A tryptophan lies toward the end of a helix in our target, the DUF3846 domain-containing protein from Cnuibacter physcomitrellae. That helix and a nearby strand make up most of the site for a 64-residue minibinder. Every structure and binding outcome here comes from prediction, with nothing measured.

The target sequence: MTSYLGVKIDAEGSIHIVEFAAEDVHDRLAALYRLIGCDVVETVDVHHGVTVWVDEEGLYRQDPNPMLTAVVRQSVPQQTPIHGAGVFLASTEDGDIASLSQDQALAVVQWWLHSSPTADLAAASFV

The starting binder, which the prediction cannot place reliably on the target: MKSEEEIEREIEELAEELYEMALEAARSLNEEEDEIELPDGTLTVRAQRDPEEGVLLTVRLHYR

Here is the predicted structure of the unmutated complex.
Amino acid sequence: MTSYLGVKIDAEGSIHIVEFAAEDVHDRLAALYRLIGCDVVETVDVHHGVTVWVDEEGLYRQDPNPMLTAVVRQSVPQQTPIHGAGVFLASTEDGDIASLSQDQALAVVQWWLHSSPTADLAAASFV
Amino acid sequence: MKSEEEIEREIEELAEELYEMALEAARSLNEEEDEIELPDGTLTVRAQRDPEEGVLLTVRLHYR
């Protein structure tokens, strides 16, 4: 049984620190299906050893997620629009899923802050 | 006016604070809520235990 720590950006654009346990590939997929709200997933490489998992049929089944798209565009400026919720996890050199490291999780949180009204408020608040 | 470097540093510090709050909530398995005061608003941060998702960290910005 392995515990996985990741970051989820839900369909409303809110950020979540998520943790799930899994023994095998089936358990990991079931957790991702539950977290995202889908029955088939795909990945988007966002560099720095980080991968975001999303609904593979999101274009057809989910609404656009402007916050998730903006977050990914912090690392992948040419990223096409992403639909639905996304779960950020690390990928090993072998392509396995791993927990985000502290640095990786902080990068996702920083990307989210830069993409949100929070960044605008922080800039205005310190005038 | 703040420089871009000052704004970036403050965002990095805020990100670390949010992440540490989430990790603490995950390790303690407690529901917590806190407010981070900014000059022109507040960030409400809620960490709550979810049986299936672990810890959900919800961040809301409230102007004034």

What do Glu8Asp, in the binder's helix, and Gly54Glu, in its third strand, do together?

Result: The variant scores far above the start and becomes the current lead. A defined pose appears. Binder Glu54 forms a backbone hydrogen bond with target Glu19, rests against target Phe20 and makes a salt bridge with target Arg34, while binder Asp8 only grazes target His114. The charge pairing is a plausible reason for the gain, though neither edit is tested alone.

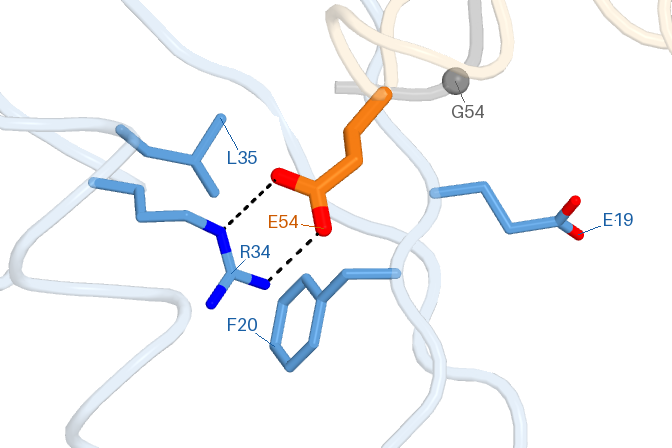
Gly54Glu beside target Glu19, Phe20 and Arg34, with the old side chain in gray, the new one in orange and target residues in blue. Each close-up shows one of several predicted models, with close polar atoms joined by dashes; the discussion ignores those that don't recur across predictions.

How does the helix take Glu16Ile with Ala22Met?

Result: The pair is predicted to be very harmful. In the current lead, binder Glu16 lies against target Leu106 and binder Ala22 against target Ile17, but the variant has no dependable pose. Methionine may crowd a space sized for alanine, or the branched isoleucine may suit the helix poorly.

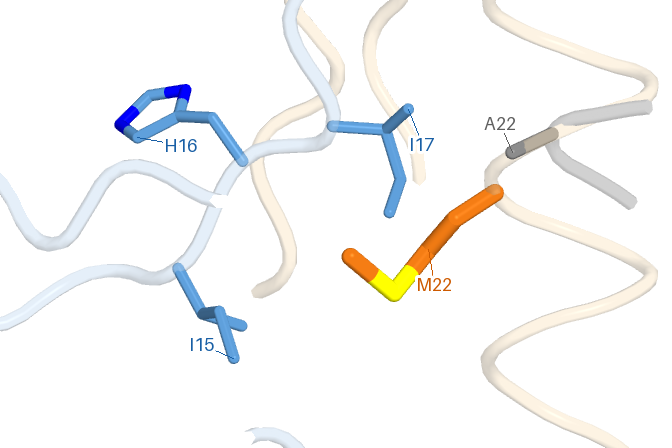
Ala22Met with target Ile15, His16 and Ile17.

What about one more carbon in the third strand, with Val59Ile?

Result: It scores far below the current lead. Like valine, binder Ile59 hydrogen-bonds to the backbone of target Ile15 and touches both that residue and target Trp112. Binder Arg60 even gains a hydrogen bond to target Ser14. These contacts don't explain the drop, though space may be tight.

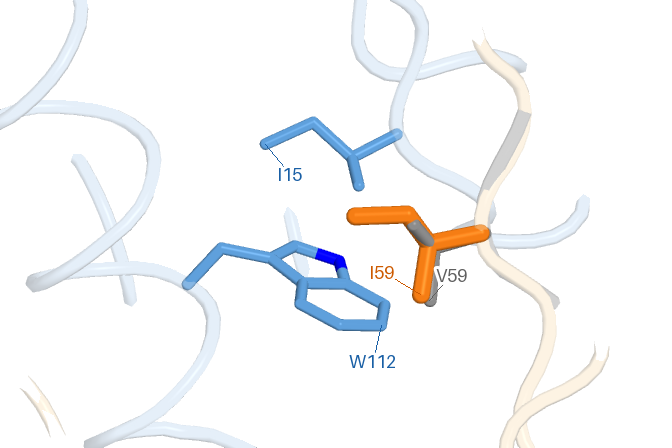
Val59Ile with target Ile15 and Trp112.

What does Leu23Met do in the helix?

Result: This edit is predicted to be helpful and is carried forward. Binder Leu23 has no consistent contact with the target, whereas Met23 reaches target Leu5. The longer, more flexible side chain probably extends the hydrophobic contact between the two proteins.

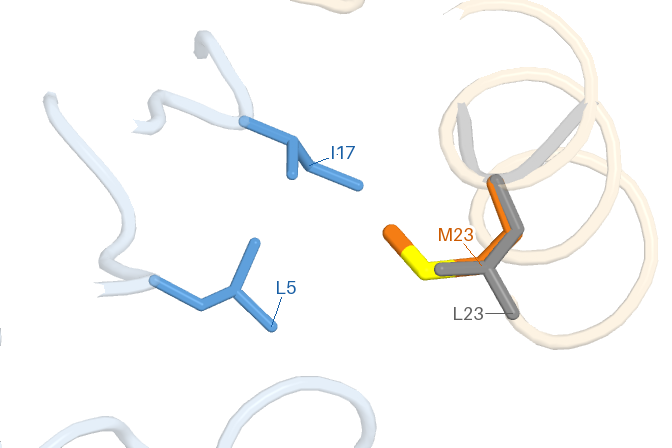
Leu23Met with target Leu5 and Ile17.

How does Glu10Pro fare, earlier in the same helix?

Result: The variant scores below the current lead. Binder Glu10 makes no lasting target contact, and Pro10 touches target Ala122 and Phe126. Proline cannot donate the backbone hydrogen bond a helix relies on, however, and that cost may outweigh the new packing.

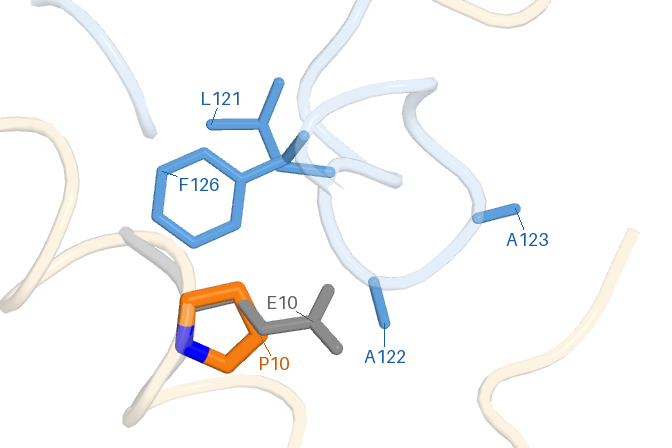
Glu10Pro with target Leu121, Ala122, Ala123 and Phe126.

What happens with Ala15Leu, partway along the helix?

Result: The change is predicted to be severely harmful. Binder Ala15 sits against target Val109, and with leucine there the binder no longer docks convincingly. The two helices likely approach too closely for the larger side chain.

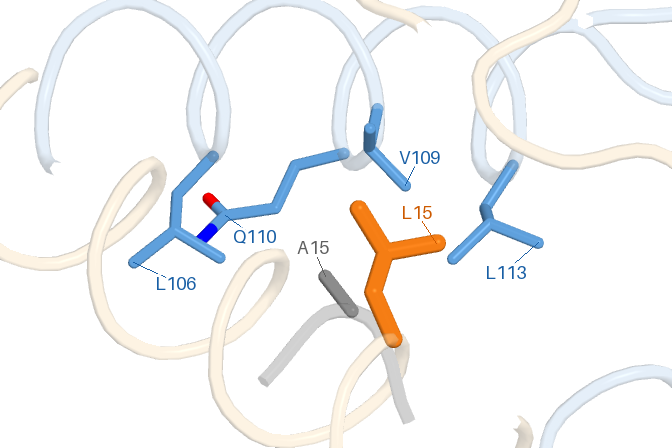
Ala15Leu, with the variant laid onto the earlier design's pose, near target Leu106, Val109, Gln110 and Leu113.

What comes of two acidic edits in the helix, Ile7Glu and Tyr19Asp?

Result: Together they score far below the current lead. Binder Ile7 normally touches target Ala122, and binder Tyr19 spreads across target Gln102, Ala105 and Leu106. The variant has no reliable pose. Putting charges against largely nonpolar surfaces is the likely problem, but the two edits' shares can't be separated.

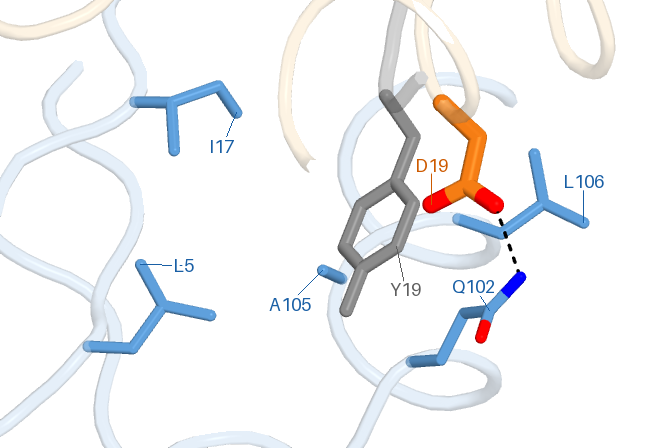
Tyr19Asp with target Gln102, Ala105 and Leu106.

How do Leu43Phe, in the second strand, and Glu54Phe, in the third, work out?

Result: This pair is predicted to be strongly harmful. Binder Phe43 keeps leucine's contact with target Trp112 and adds target Leu113 and Thr118. Binder Phe54 touches target Ala31, giving up the salt bridge to target Arg34, the backbone bond to target Glu19 and the contact with target Phe20. Other contacts shift too, and binder Met23 leaves target Leu5. Losing the polar anchor may matter, although the ring at binder position 43 could also be responsible.

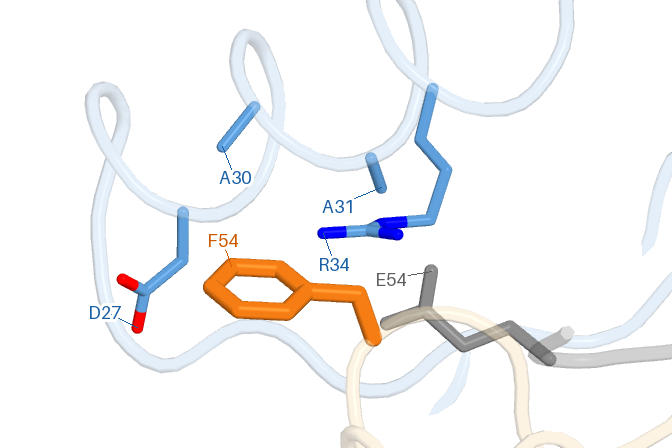
Glu54Phe, with the old binder laid onto the new pose, near target Asp27, Ala30, Ala31 and Arg34.

What does Leu61Lys bring to the third strand?

Result: It scores above the current lead and replaces it. Binder Leu61 touches target Thr118. Lys61 instead lies along target Trp112 and Leu113 and hydrogen-bonds to the backbone of target Trp112 and Ser115. A helix's end exposes carbonyl oxygens, so lysine plausibly caps it with its amine while its carbon chain does the packing. The gain comes despite lost contacts with target His114, Leu121 and Phe126.

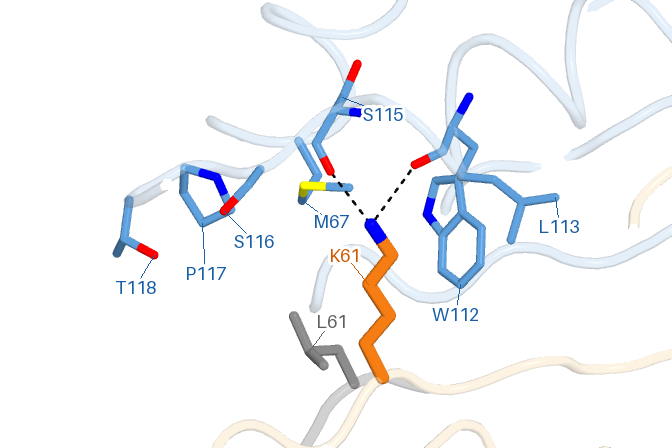
Leu61Lys with target Trp112, Leu113, Ser115 and Thr118.

What follows from Leu29Gly, in a binder loop, plus Val55Thr, in the third strand?

Result: The combination is predicted to be helpful, and both edits join the current lead. Neither leucine nor glycine at binder position 29 holds a target contact. Binder Val55 only brushes target His16, Ile17 and Val18, while Thr55 settles against His16; binder Glu54 loses touch with target Phe20. Threonine favors strands and may suit a polar neighbor, but glycine could equally be easing the loop.

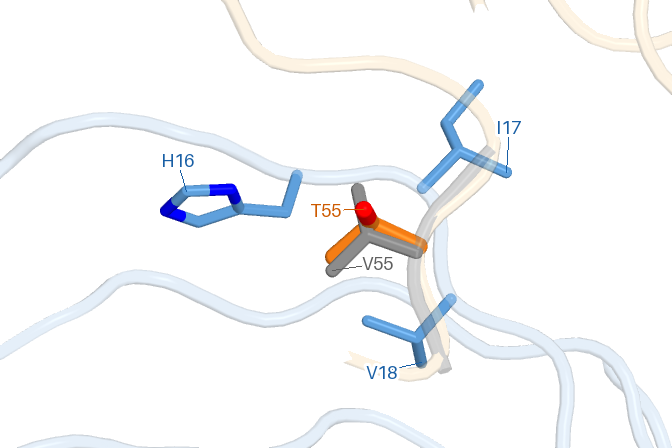
Val55Thr with target His16, Ile17 and Val18.

What is the effect of Tyr63Phe, at the end of the third strand?

Result: It is predicted to be harmless, with no clear gain, so tyrosine stays. Both rings rest on target Pro117, and phenylalanine also touches target Ser116. The hydroxyl appears to matter little.

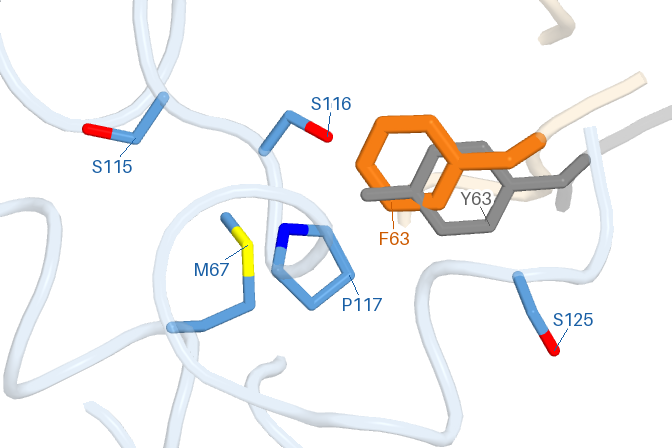
Tyr63Phe with target Ser116 and Pro117.

How about a smaller side chain in that strand, with Val59Ala?

Result: The variant scores about level with the current lead and is not kept. Binder Ala59 retains the backbone bond to target Ile15 and the contact with target Trp112, but stops packing against Ile15. Binder Lys61 picks up a contact with target Leu113. This position seems to tolerate shrinking better than growing.

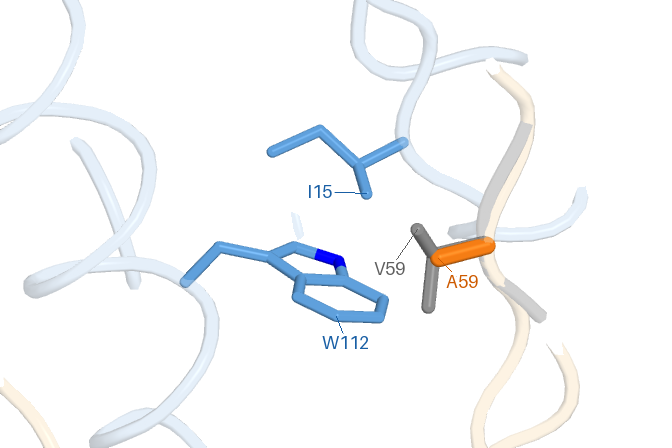
Val59Ala with target Ile15 and Trp112.

And if Val59Ala comes with Glu16Arg, in the helix?

Result: The pair is predicted to be harmless, and the current lead stands. Binder Ala59 behaves as before, Arg16 touches target Leu106 just as glutamate does, and binder Glu12 gains a contact with target Gln110. The carbon stem of binder residue 16 probably matters more than its charge.

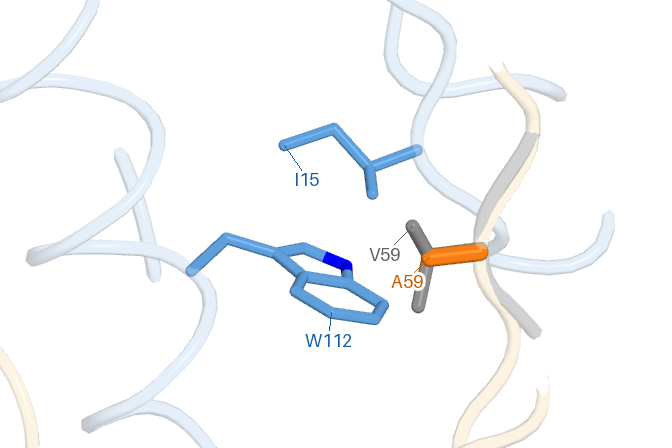
Val59Ala, from the variant that includes Glu16Arg, with target Ile15 and Trp112.

What does reversing a charge in the first strand do, with Glu32Arg?

Result: The variant scores much the same as the current lead and is set aside. Neither side chain makes a steady target contact, which probably explains the indifference.

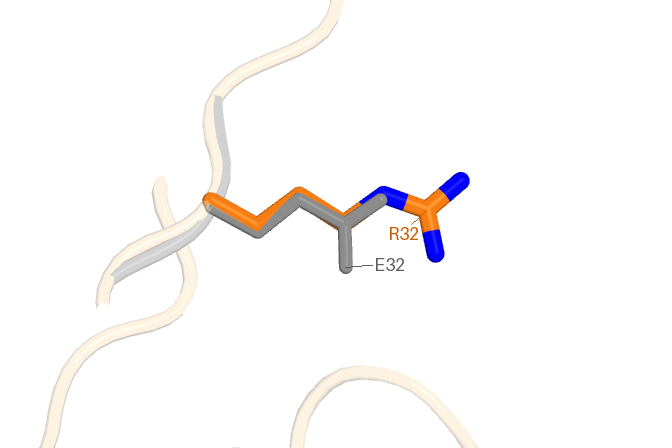
Glu32Arg, with no target residue close enough to be drawn.

How does the third strand respond to Leu57Gly?

Result: The edit is predicted to be very harmful. Binder Gly57 keeps the backbone hydrogen bond to target Ile17 but loses leucine's packing against it. Strand pairing alone seems insufficient here, and glycine's flexibility may also loosen the strand.

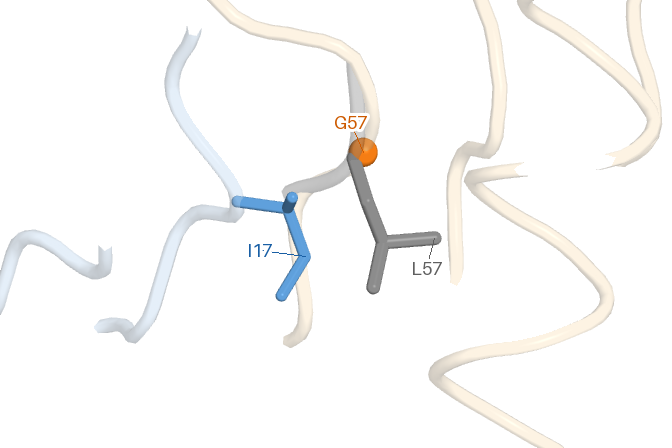
Leu57Gly with target Ile17.

What about Glu53Thr, in the loop before that strand, combined with Val59Ala?

Result: The variant scores roughly even with the current lead, and neither edit is kept. Binder Thr53 only skims target Leu35, as glutamate does, and binder Ala59 repeats its earlier contacts. Binder position 53 appears too peripheral for this swap to count.

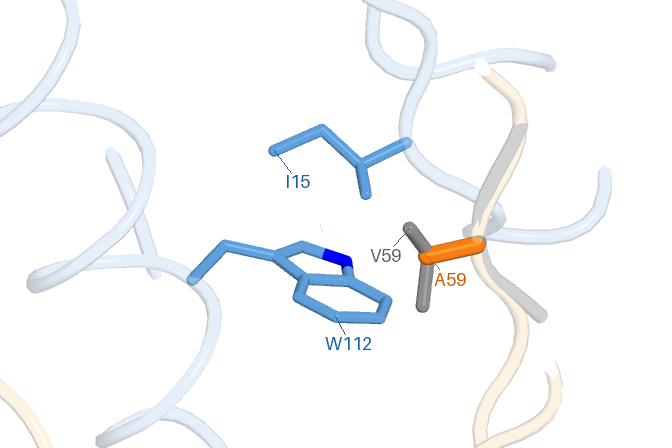
Val59Ala, from the variant that includes Glu53Thr, with target Ile15 and Trp112.

The best design overall carries Glu8Asp, Leu23Met, Leu29Gly, Gly54Glu, Val55Thr and Leu61Lys. It scores far above the start and has a confidently predicted interface.

Its sequence: MKSEEEIDREIEELAEELYEMAMEAARSGNEEEDEIELPDGTLTVRAQRDPEEETLLTVRKHYR

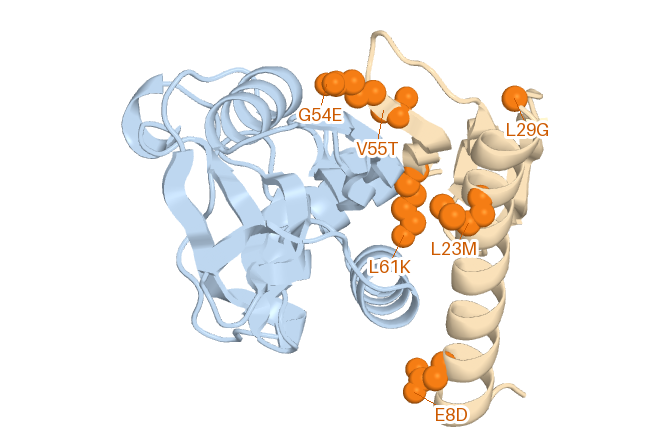
The whole final complex, with the target in pale blue, the binder in pale orange and the side chains that differ from the start as orange spheres.

For this target, the predictions favor a binder strand that pairs with the backbone of target Ile15, Ile17 and Glu19. Along it, they favor leucine at binder position 57 against target Ile17, valine or alanine at 59 beside target Trp112, and lysine at 61 by the end of the target helix. Binder Thr55 and Thr58 meet target His16 in the best design, and binder Glu54 and Arg49 form salt bridges with target Arg34 and Glu19, respectively.

On the binder helix, the favored pattern is a small Ala15 against target Val109 and a long Met23 reaching target Leu5. Binder Ile11 and Leu14 cover target Leu113, Tyr19 lies over target Leu106, and Ala22 meets target Ile17.

The predictions argue against extra bulk at binder positions 15 and 59, glycine at 57 and proline at 10. Methionine at 22, aspartate at 19 and phenylalanine at 54 are also suspect, though each is tested only alongside another edit.